# A helical minibinder against an ErfK/YbiS/YcfS/YnhG family protein

The surface this binder covers is mostly β-strand and adjoining loop, with a hydrophobic patch beside exposed backbone and charged side chains. It belongs to an ErfK/YbiS/YcfS/YnhG family protein from Ilyobacter.

Target sequence: MNMKRISTKLTNKFLLIFFIICSAVYADKKIDLVKVDKSSKKMFLMSGNQVIKIYDISLGIDPIGHKGKSGDNKTPEGIYTLDYKNSQSIYYKSIHISYPNEKDKAAAAQKGWDPGGDITIHGQKKGSLSKEEWTEGCIGVTNEEMDEIWELLQLPVTIIIEPR

Starting binder, 89 residues: SKKEMKKLAKEIIKELKKKKPDQKKLDKLRDRLAKAAMENVKGGGLEKIARLFTAKARVKIYRVKKEGSEEQAKEDMDEAEDIYQELFG

Computed backbone of the complex, before any changes:
């Protein structure tokens, strides 16, 4: 009896202390990096070296290579900024990715191409019951996931979209 | 090179500390550092540079567009200096 009571009491004390420490550690965590791995189709919200959330995402239907022009169905690769939110998207909610950057514009101009734009992280189209399996270059999530991302991200935040 | 990246990162932090940071200069420095990073840095170093860009962008919003709070901007500046030390200290 005494050994069981002491062990249970001690375990509860450690669980309470651990919960308090964990709560304090996560109380003011800011997301300071979003990482997209095109190969695994995953998006990571990060605070320092810690992964806070992982999402399964949809990408542009052409899975290989950096977006170079409007209509190529590729998701950009490189370093961009998540710079503004749009609560009035036809895809529920969206967060803008700063594609094209100056390098993208120059590369497209050299080929006589329109680099495109309006690349976002977005939810589901109105009336859809699931996220898209592929996009025209945007990063797709569910509406529930978009709500969570919306609450976790204080913009601006840098996004790395790693090459495939 | 790592030496070039250190110089660019230091110059970004120096500009952000000015009374009136020059937005065009900051954008040029960011682009140069991003290019150098993509060419020369693997894995965790790239992530640290990206976090530096987040901190820089947040300070810039306060200092140039007057959005947010002075306390938040100080925290973001301290974060930028900490990241610089992690990368190059």
């Amino acid at each position: 009896m005494n050994m069981k009571r002491i062990s249970t009491k001690l375990t509860n004390k450690f669980l309470l202390i651990f919960f308090i420490i964990c709560s304090a550690v996560y109380a003011d965590k800011k997301i300071d990096l979003v990482k997209v791995d095109k190969s695994s189709k995953k998006m990571f919200l990060m605070s320092g070296n810690q992964v806070i959330k992982i999402y399964d995402i949809s990408l542009g239907i052409d899975p290989i290579g950096h977006k170079g022009k409007s209509g190529d169905n590729k998701t950009p690769e490189g370093i961009y900024t998540l710079d503004y939110k749009n609560s009035q998207s036809i895809y529920y909610k969206s967060i803008h990715i700063s594609y094209p950057n100056e390098k993208d514009k120059a590369a497209a101009a050299q080929k006589g191409w329109d680099p495109g734009g309006d690349i976002t992280i977005h939810g589901q189209k109105k009336g859809s019951l699931s996220k898209e399996e592929w996009t025209e270059g945007c990063i797709g999530v569910t509406n529930e996931e978009m709500d969570e991302i919306w609450e976790l991200l204080q913009l601006p935040v840098t996004i790395i979209i790693e090459p495939r | 090179s790592k030496k070039e990246m250190k110089k660019l990162a230091k110059e970004i932090i120096k500009e952000l500390k000015k009374k009136k940071p020059d937005q065009k200069k900051l954008d040029k420095l960011r682009d140069r550092l991003a290019k150098a990073a993509m060419e020369n840095v693997k894995g965790g170093g790239l992530e640290k540079i990206a976090r530096l860009f987040t901190a820089k962008a947040r300070v810039k919003i306060y200092r140039v567009k007057k959005e947010g709070s002075e306390e938040q901007a100080k925290e973001d500046m301290d974060e930028a200096e900490d990241i610089y030390q992690e990368l190059f200290g």

The binder lays helix 3 across the target's I79, I160, T158, P156 and D32, with helix 2 alongside. Every structure and outcome here reflects a computational model's picture of the interface, and none comes from an experiment. Each mutant is made from, and compared with, the working design, meaning the best sequence so far.

## 1. R51Y

R51Y is a large predicted loss. The helix 3 arginine forms a salt bridge with target D32 and lies against target G48, whereas the tyrosine mutant cannot be placed with confidence. A neutral ring probably fails to replace the charge pairing.

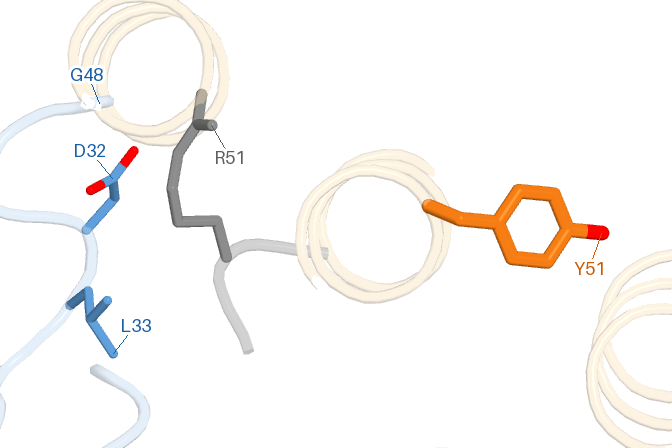
R51Y overlaid on the earlier pose, with the old side chain gray, the new one orange, and target D32, L33 and G48 blue. Only one of the repeated predictions is pictured each time, with dashes for its possible hydrogen bonds; the text follows the consensus of the predictions, so the two can differ.

## 2. R58I

Swapping R58 for isoleucine also brings a large predicted loss. From helix 3, the arginine hydrogen-bonds to the backbone of target I31, Q154 and P156. Isoleucine's short side chain has no donors, which may be why no reliable pose emerges.

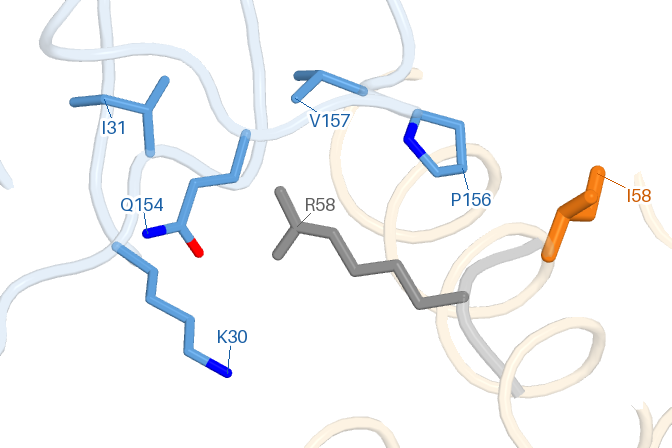
R58I on the earlier pose, with target K30, I31, Q154, P156 and V157.

## 3. M38I

With M38I, the predicted loss is large. The methionine reaches from helix 2 to target I79, and after the swap the docking becomes uncertain. Isoleucine is hydrophobic too, so the site seems to need methionine's reach or flexibility.

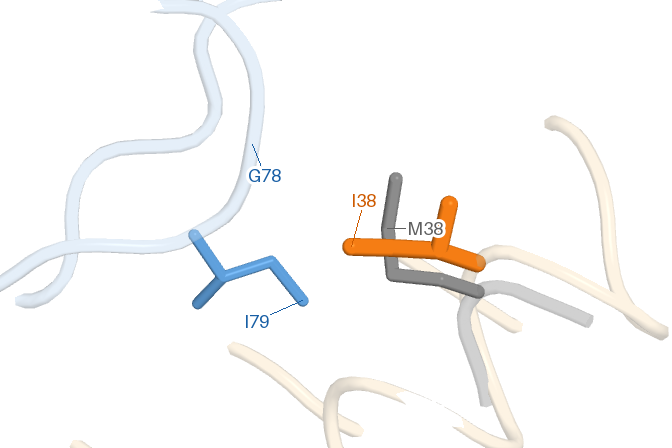
M38I beside target G78 and I79.

## 4. L46G

L46G gives a predicted loss, though a milder one. Leucine, early in helix 3, rests on target I79 and I160, which glycine only grazes. The likely cost is hydrophobic burial, perhaps with some helix stability.

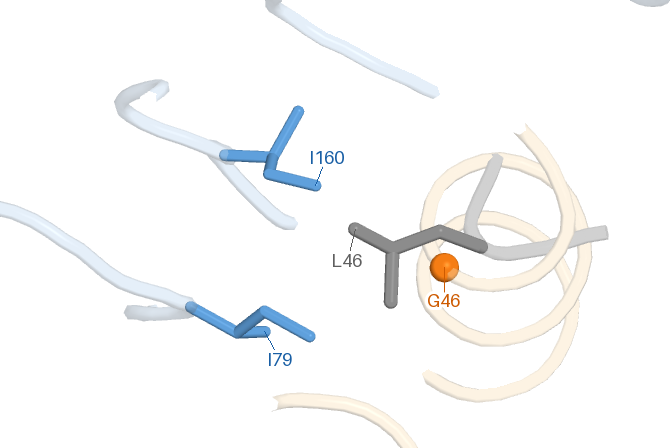
L46G facing target I79 and I160.

## 5. D31K

The charge reversal D31K produces a large predicted loss. This helix 2 aspartate only brushes target E102, so lysine might seem the better partner, yet the mutant has no dependable pose. That faint contact does not explain the result.

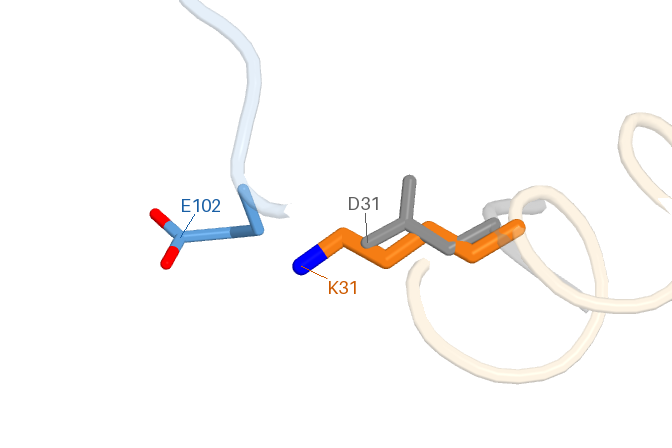
D31K near target E102.

## 6. K35E/Q72E/E79K

Together, K35E/Q72E/E79K make a predicted gain and give the new working design. On helix 2, binder K35 has no lasting partner, but its replacement glutamate forms a salt bridge with target K103. On helix 4, E79K removes a negative charge near target D32, while Q72E gives up a glancing contact with target K30.

Elsewhere, binder E47 now meets target M46, and binder R58 sits near the like charge of target K30. Better overall charge matching is a plausible cause, but no single swap can take the credit.

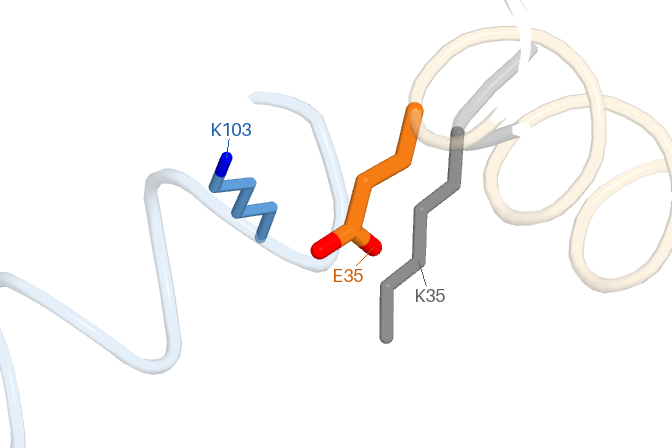
K35E with target K103.

## 7. E47Y/T54D/R58Y

A large predicted loss follows from E47Y/T54D/R58Y. These helix 3 swaps remove the glutamate paired with target K35, the threonine hydrogen-bonded to target D32 and T158, and the arginine that holds the target backbone. They also put an acid where it would face target D32. Any of these could account for the unreliable pose.

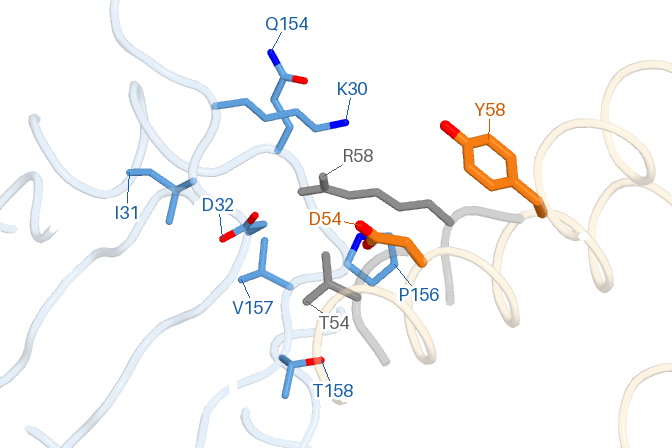
T54D and R58Y among target K30, I31, D32, Q154, P156, V157 and T158.

## 8. G45D

G45D yields a predicted gain and is carried forward. Neither residue keeps a contact with the target, so the interface offers no direct explanation. Aspartate often suits the start of a helix, and it may steady helix 3.

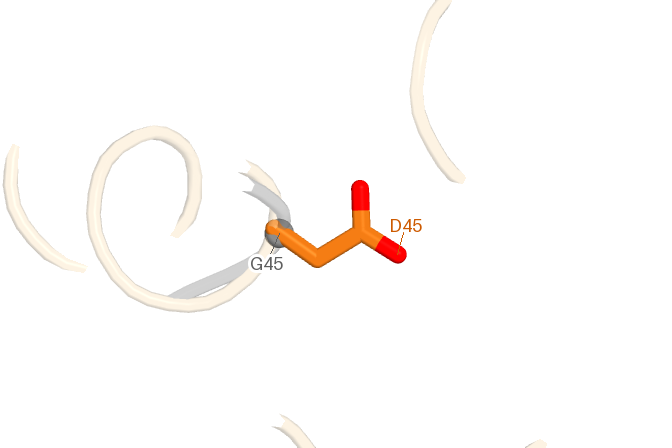
G45D, with no target residue close enough to draw.

## 9. A34L

For A34L, the outcome is a large predicted loss. Both side chains sit against target I79 from helix 2. With leucine, binder L46 also reaches I79, but binder E35 loses its bridge to target K103 and binder M38 leaves target P163. The extra bulk probably nudges helix 2 out of position.

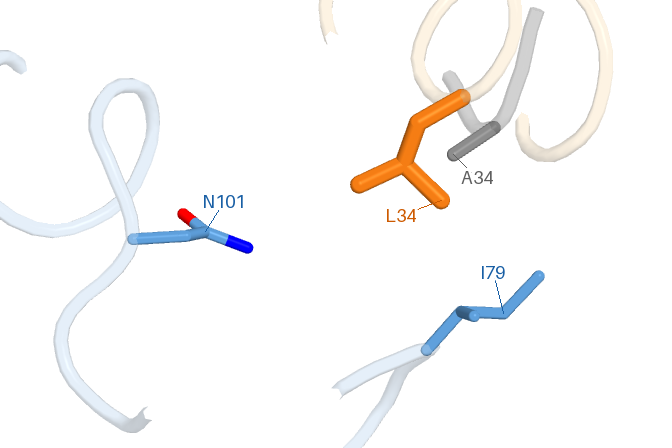
A34L next to target I79 and N101.

## 10. F53L

F53L comes out as a predicted gain and joins the working design. The helix 3 phenylalanine presses on target I79 and T158, while leucine hardly reaches them. Meanwhile, binder E39 gains a salt bridge with target K103. The smaller side chain may let neighbouring helix 2 settle more favorably.

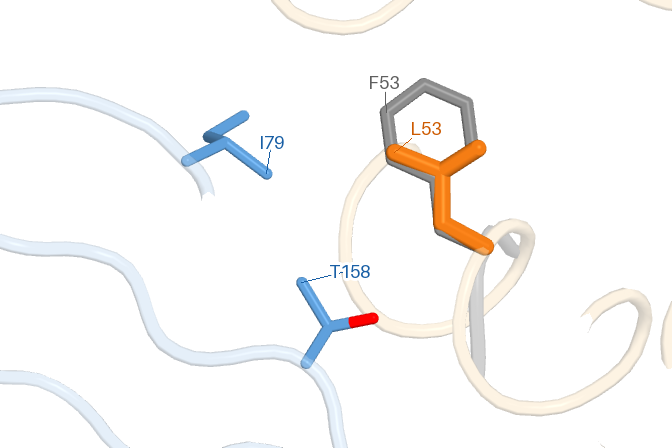
F53L opposite target I79 and T158.

## 11. D31K

On the updated working design, D31K is again a large predicted loss. Where aspartate skims target N101 and E102, lysine does form a salt bridge with E102, and binder D76 gains one with target K30. However, the bridge from binder E35 to target K103 disappears.

That trade cannot explain mutant 5, which lacks E35. An effect within the already lysine-rich helix 2 would fit both, but remains a guess.

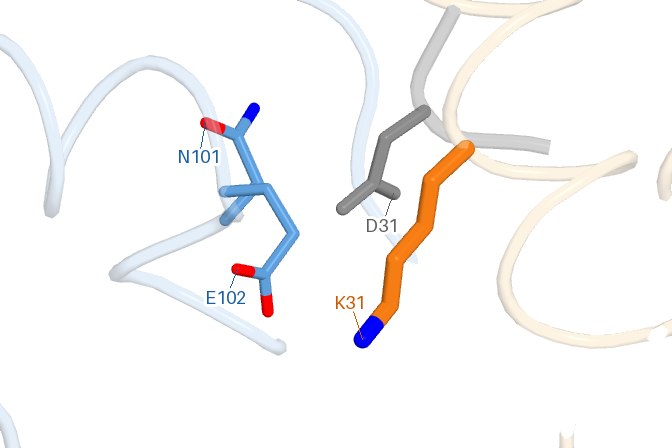
D31K alongside target N101 and E102.

## 12. R30F/R51W/L53V

The triple swap R30F/R51W/L53V incurs a large predicted loss. Binder R30 on helix 2 only grazes target T81, and L53 has similarly light contacts, but R51 pairs with target D32 and lies along target L33 and G48. The mutant has no trustworthy placement. Mutant 1 makes losing R51 the main suspect, without clearing the other swaps.

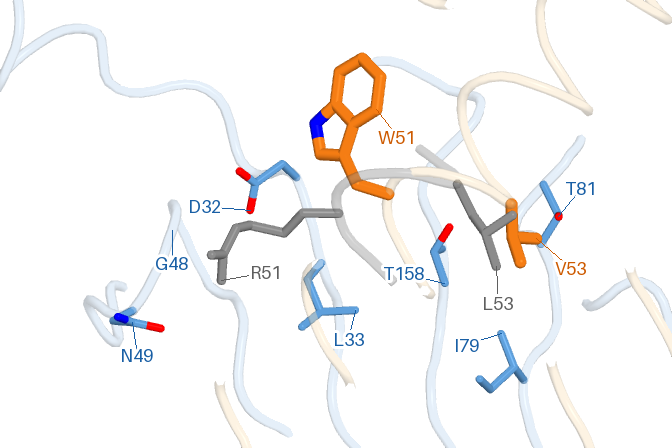
R51W and L53V with target D32, L33, G48, N49, I79, T81 and T158.

## 13. D31K/R51Q/T54I

D31K/R51Q/T54I likewise ends in a large predicted loss, with no convincing pose. Glutamine lacks the charge that pairs with target D32, and isoleucine lacks the hydroxyl that bonds to target D32 and T158. Since D31K is damaging alone, the cost of those two swaps cannot be read from this mutant.

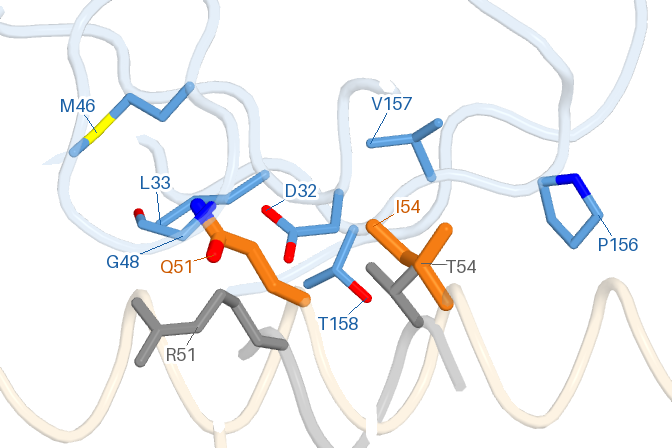
T54I and R51Q on the earlier pose, with target D32, L33, M46, G48, P156, V157 and T158.

## 14. A57V

A57V causes a large predicted loss. Alanine and valine both touch target P156, so the contacts alone give no reason. The gap may be too tight for a β-branched side chain, and valine is also a poorer fit for a helix such as helix 3.

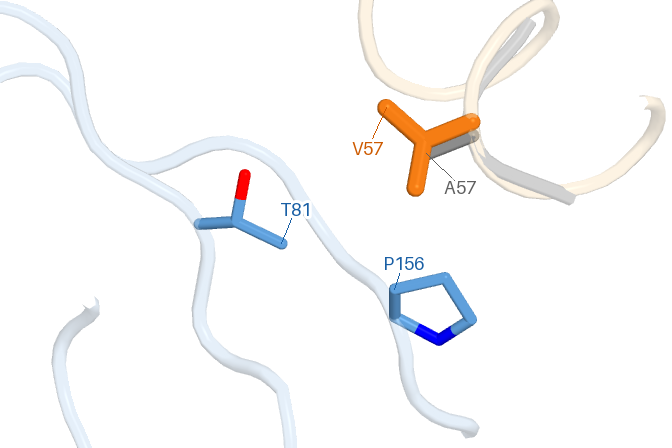
A57V near target T81 and P156.

## 15. T54Q

The predicted loss from T54Q is large. Threonine, in the middle of helix 3, hydrogen-bonds to the backbone of target D32 and T158. Glutamine still bonds to T158 and adds contact with target V157, but trades the D32 backbone for that of P156. Binder A50 also loses its hold on T158, and binder R51 its packing against D32. The longer side chain seems to disturb how the helix sits.

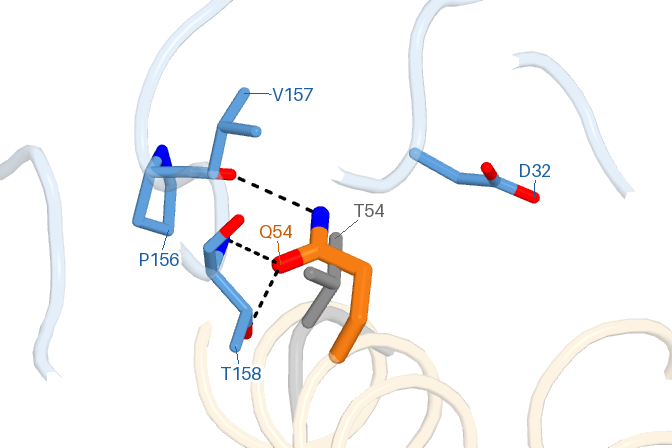
T54Q amid target D32, P156, V157 and T158.

## 16. L46F

L46F registers a large predicted loss. Leucine nestles against target I160, whereas phenylalanine finds no stable contact and the binder adopts a different pose. Taken with L46G, this suggests a site sized for a medium aliphatic side chain.

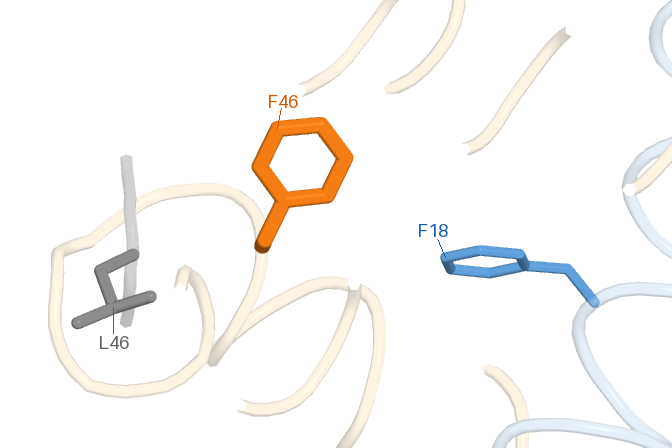
L46F with target F18, the old binder overlaid on the new pose.

## 17. D31E/L52Q/I61L

Combining D31E/L52Q/I61L leads to a large predicted loss and an uncertain pose. Of the original residues, only I61 on helix 3 makes a firm contact, with target P156. D31 is peripheral, and L52 has no steady target partner, though it may support the binder's own fold. Their effects cannot be separated.

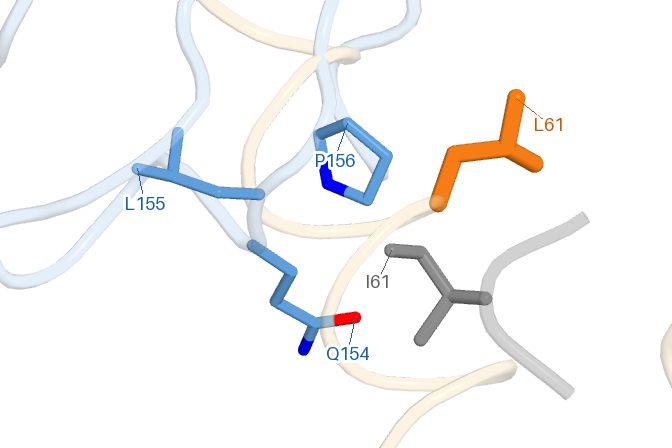
I61L on the earlier pose, with target Q154, L155 and P156.

## The resulting design

The best design is mutant 10, carrying K35E/G45D/F53L/Q72E/E79K. It shows a large predicted gain over the start, and its interface is modelled with confidence.

Final binder: SKKEMKKLAKEIIKELKKKKPDQKKLDKLRDRLAEAAMENVKGGDLEKIARLLTAKARVKIYRVKKEGSEEEAKEDMDKAEDIYQELFG

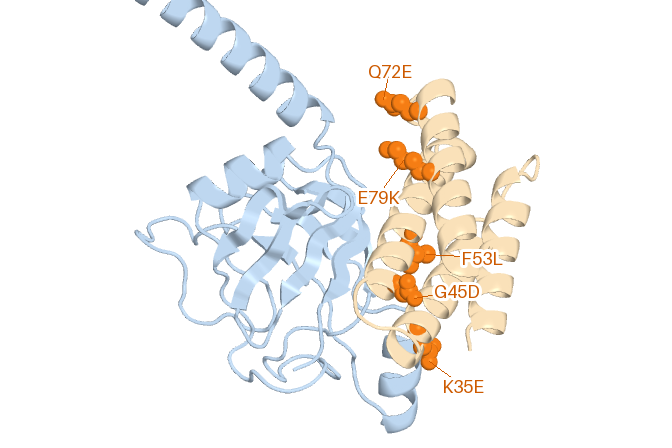
The whole final complex, with the target pale blue, the binder pale orange and side chains that differ from the start as orange spheres.

## What this target wants from a binder

The predictions favor a helix 3 with precisely placed polar groups. Binder T54 offers a compact hydroxyl to target D32 and T158, and R58 offers long-reaching donors to exposed target backbone. Binder R51 and E47 pair with target D32 and K35, respectively.

Around these, they favor hydrophobic side chains of closely matched size. The binder's A34, A50 and A57 lie close against the target, flexible M38 reaches target I79, L46 covers target I160, and I61 meets target P156. Leucine is preferred to phenylalanine at binder position 53. At the rim, the favored design has glutamates at 35 and 39 facing target K103, no acid at binder position 79, and aspartate at 45, although only the last is tested alone.

The binder swaps to avoid are added bulk at 34, 54 or 57, glycine or phenylalanine at 46, isoleucine at 38, loss of the arginine at 51 or 58, and lysine at 31. A new salt bridge or hydrogen bond does not guarantee a predicted gain, so check what each swap costs its neighbours.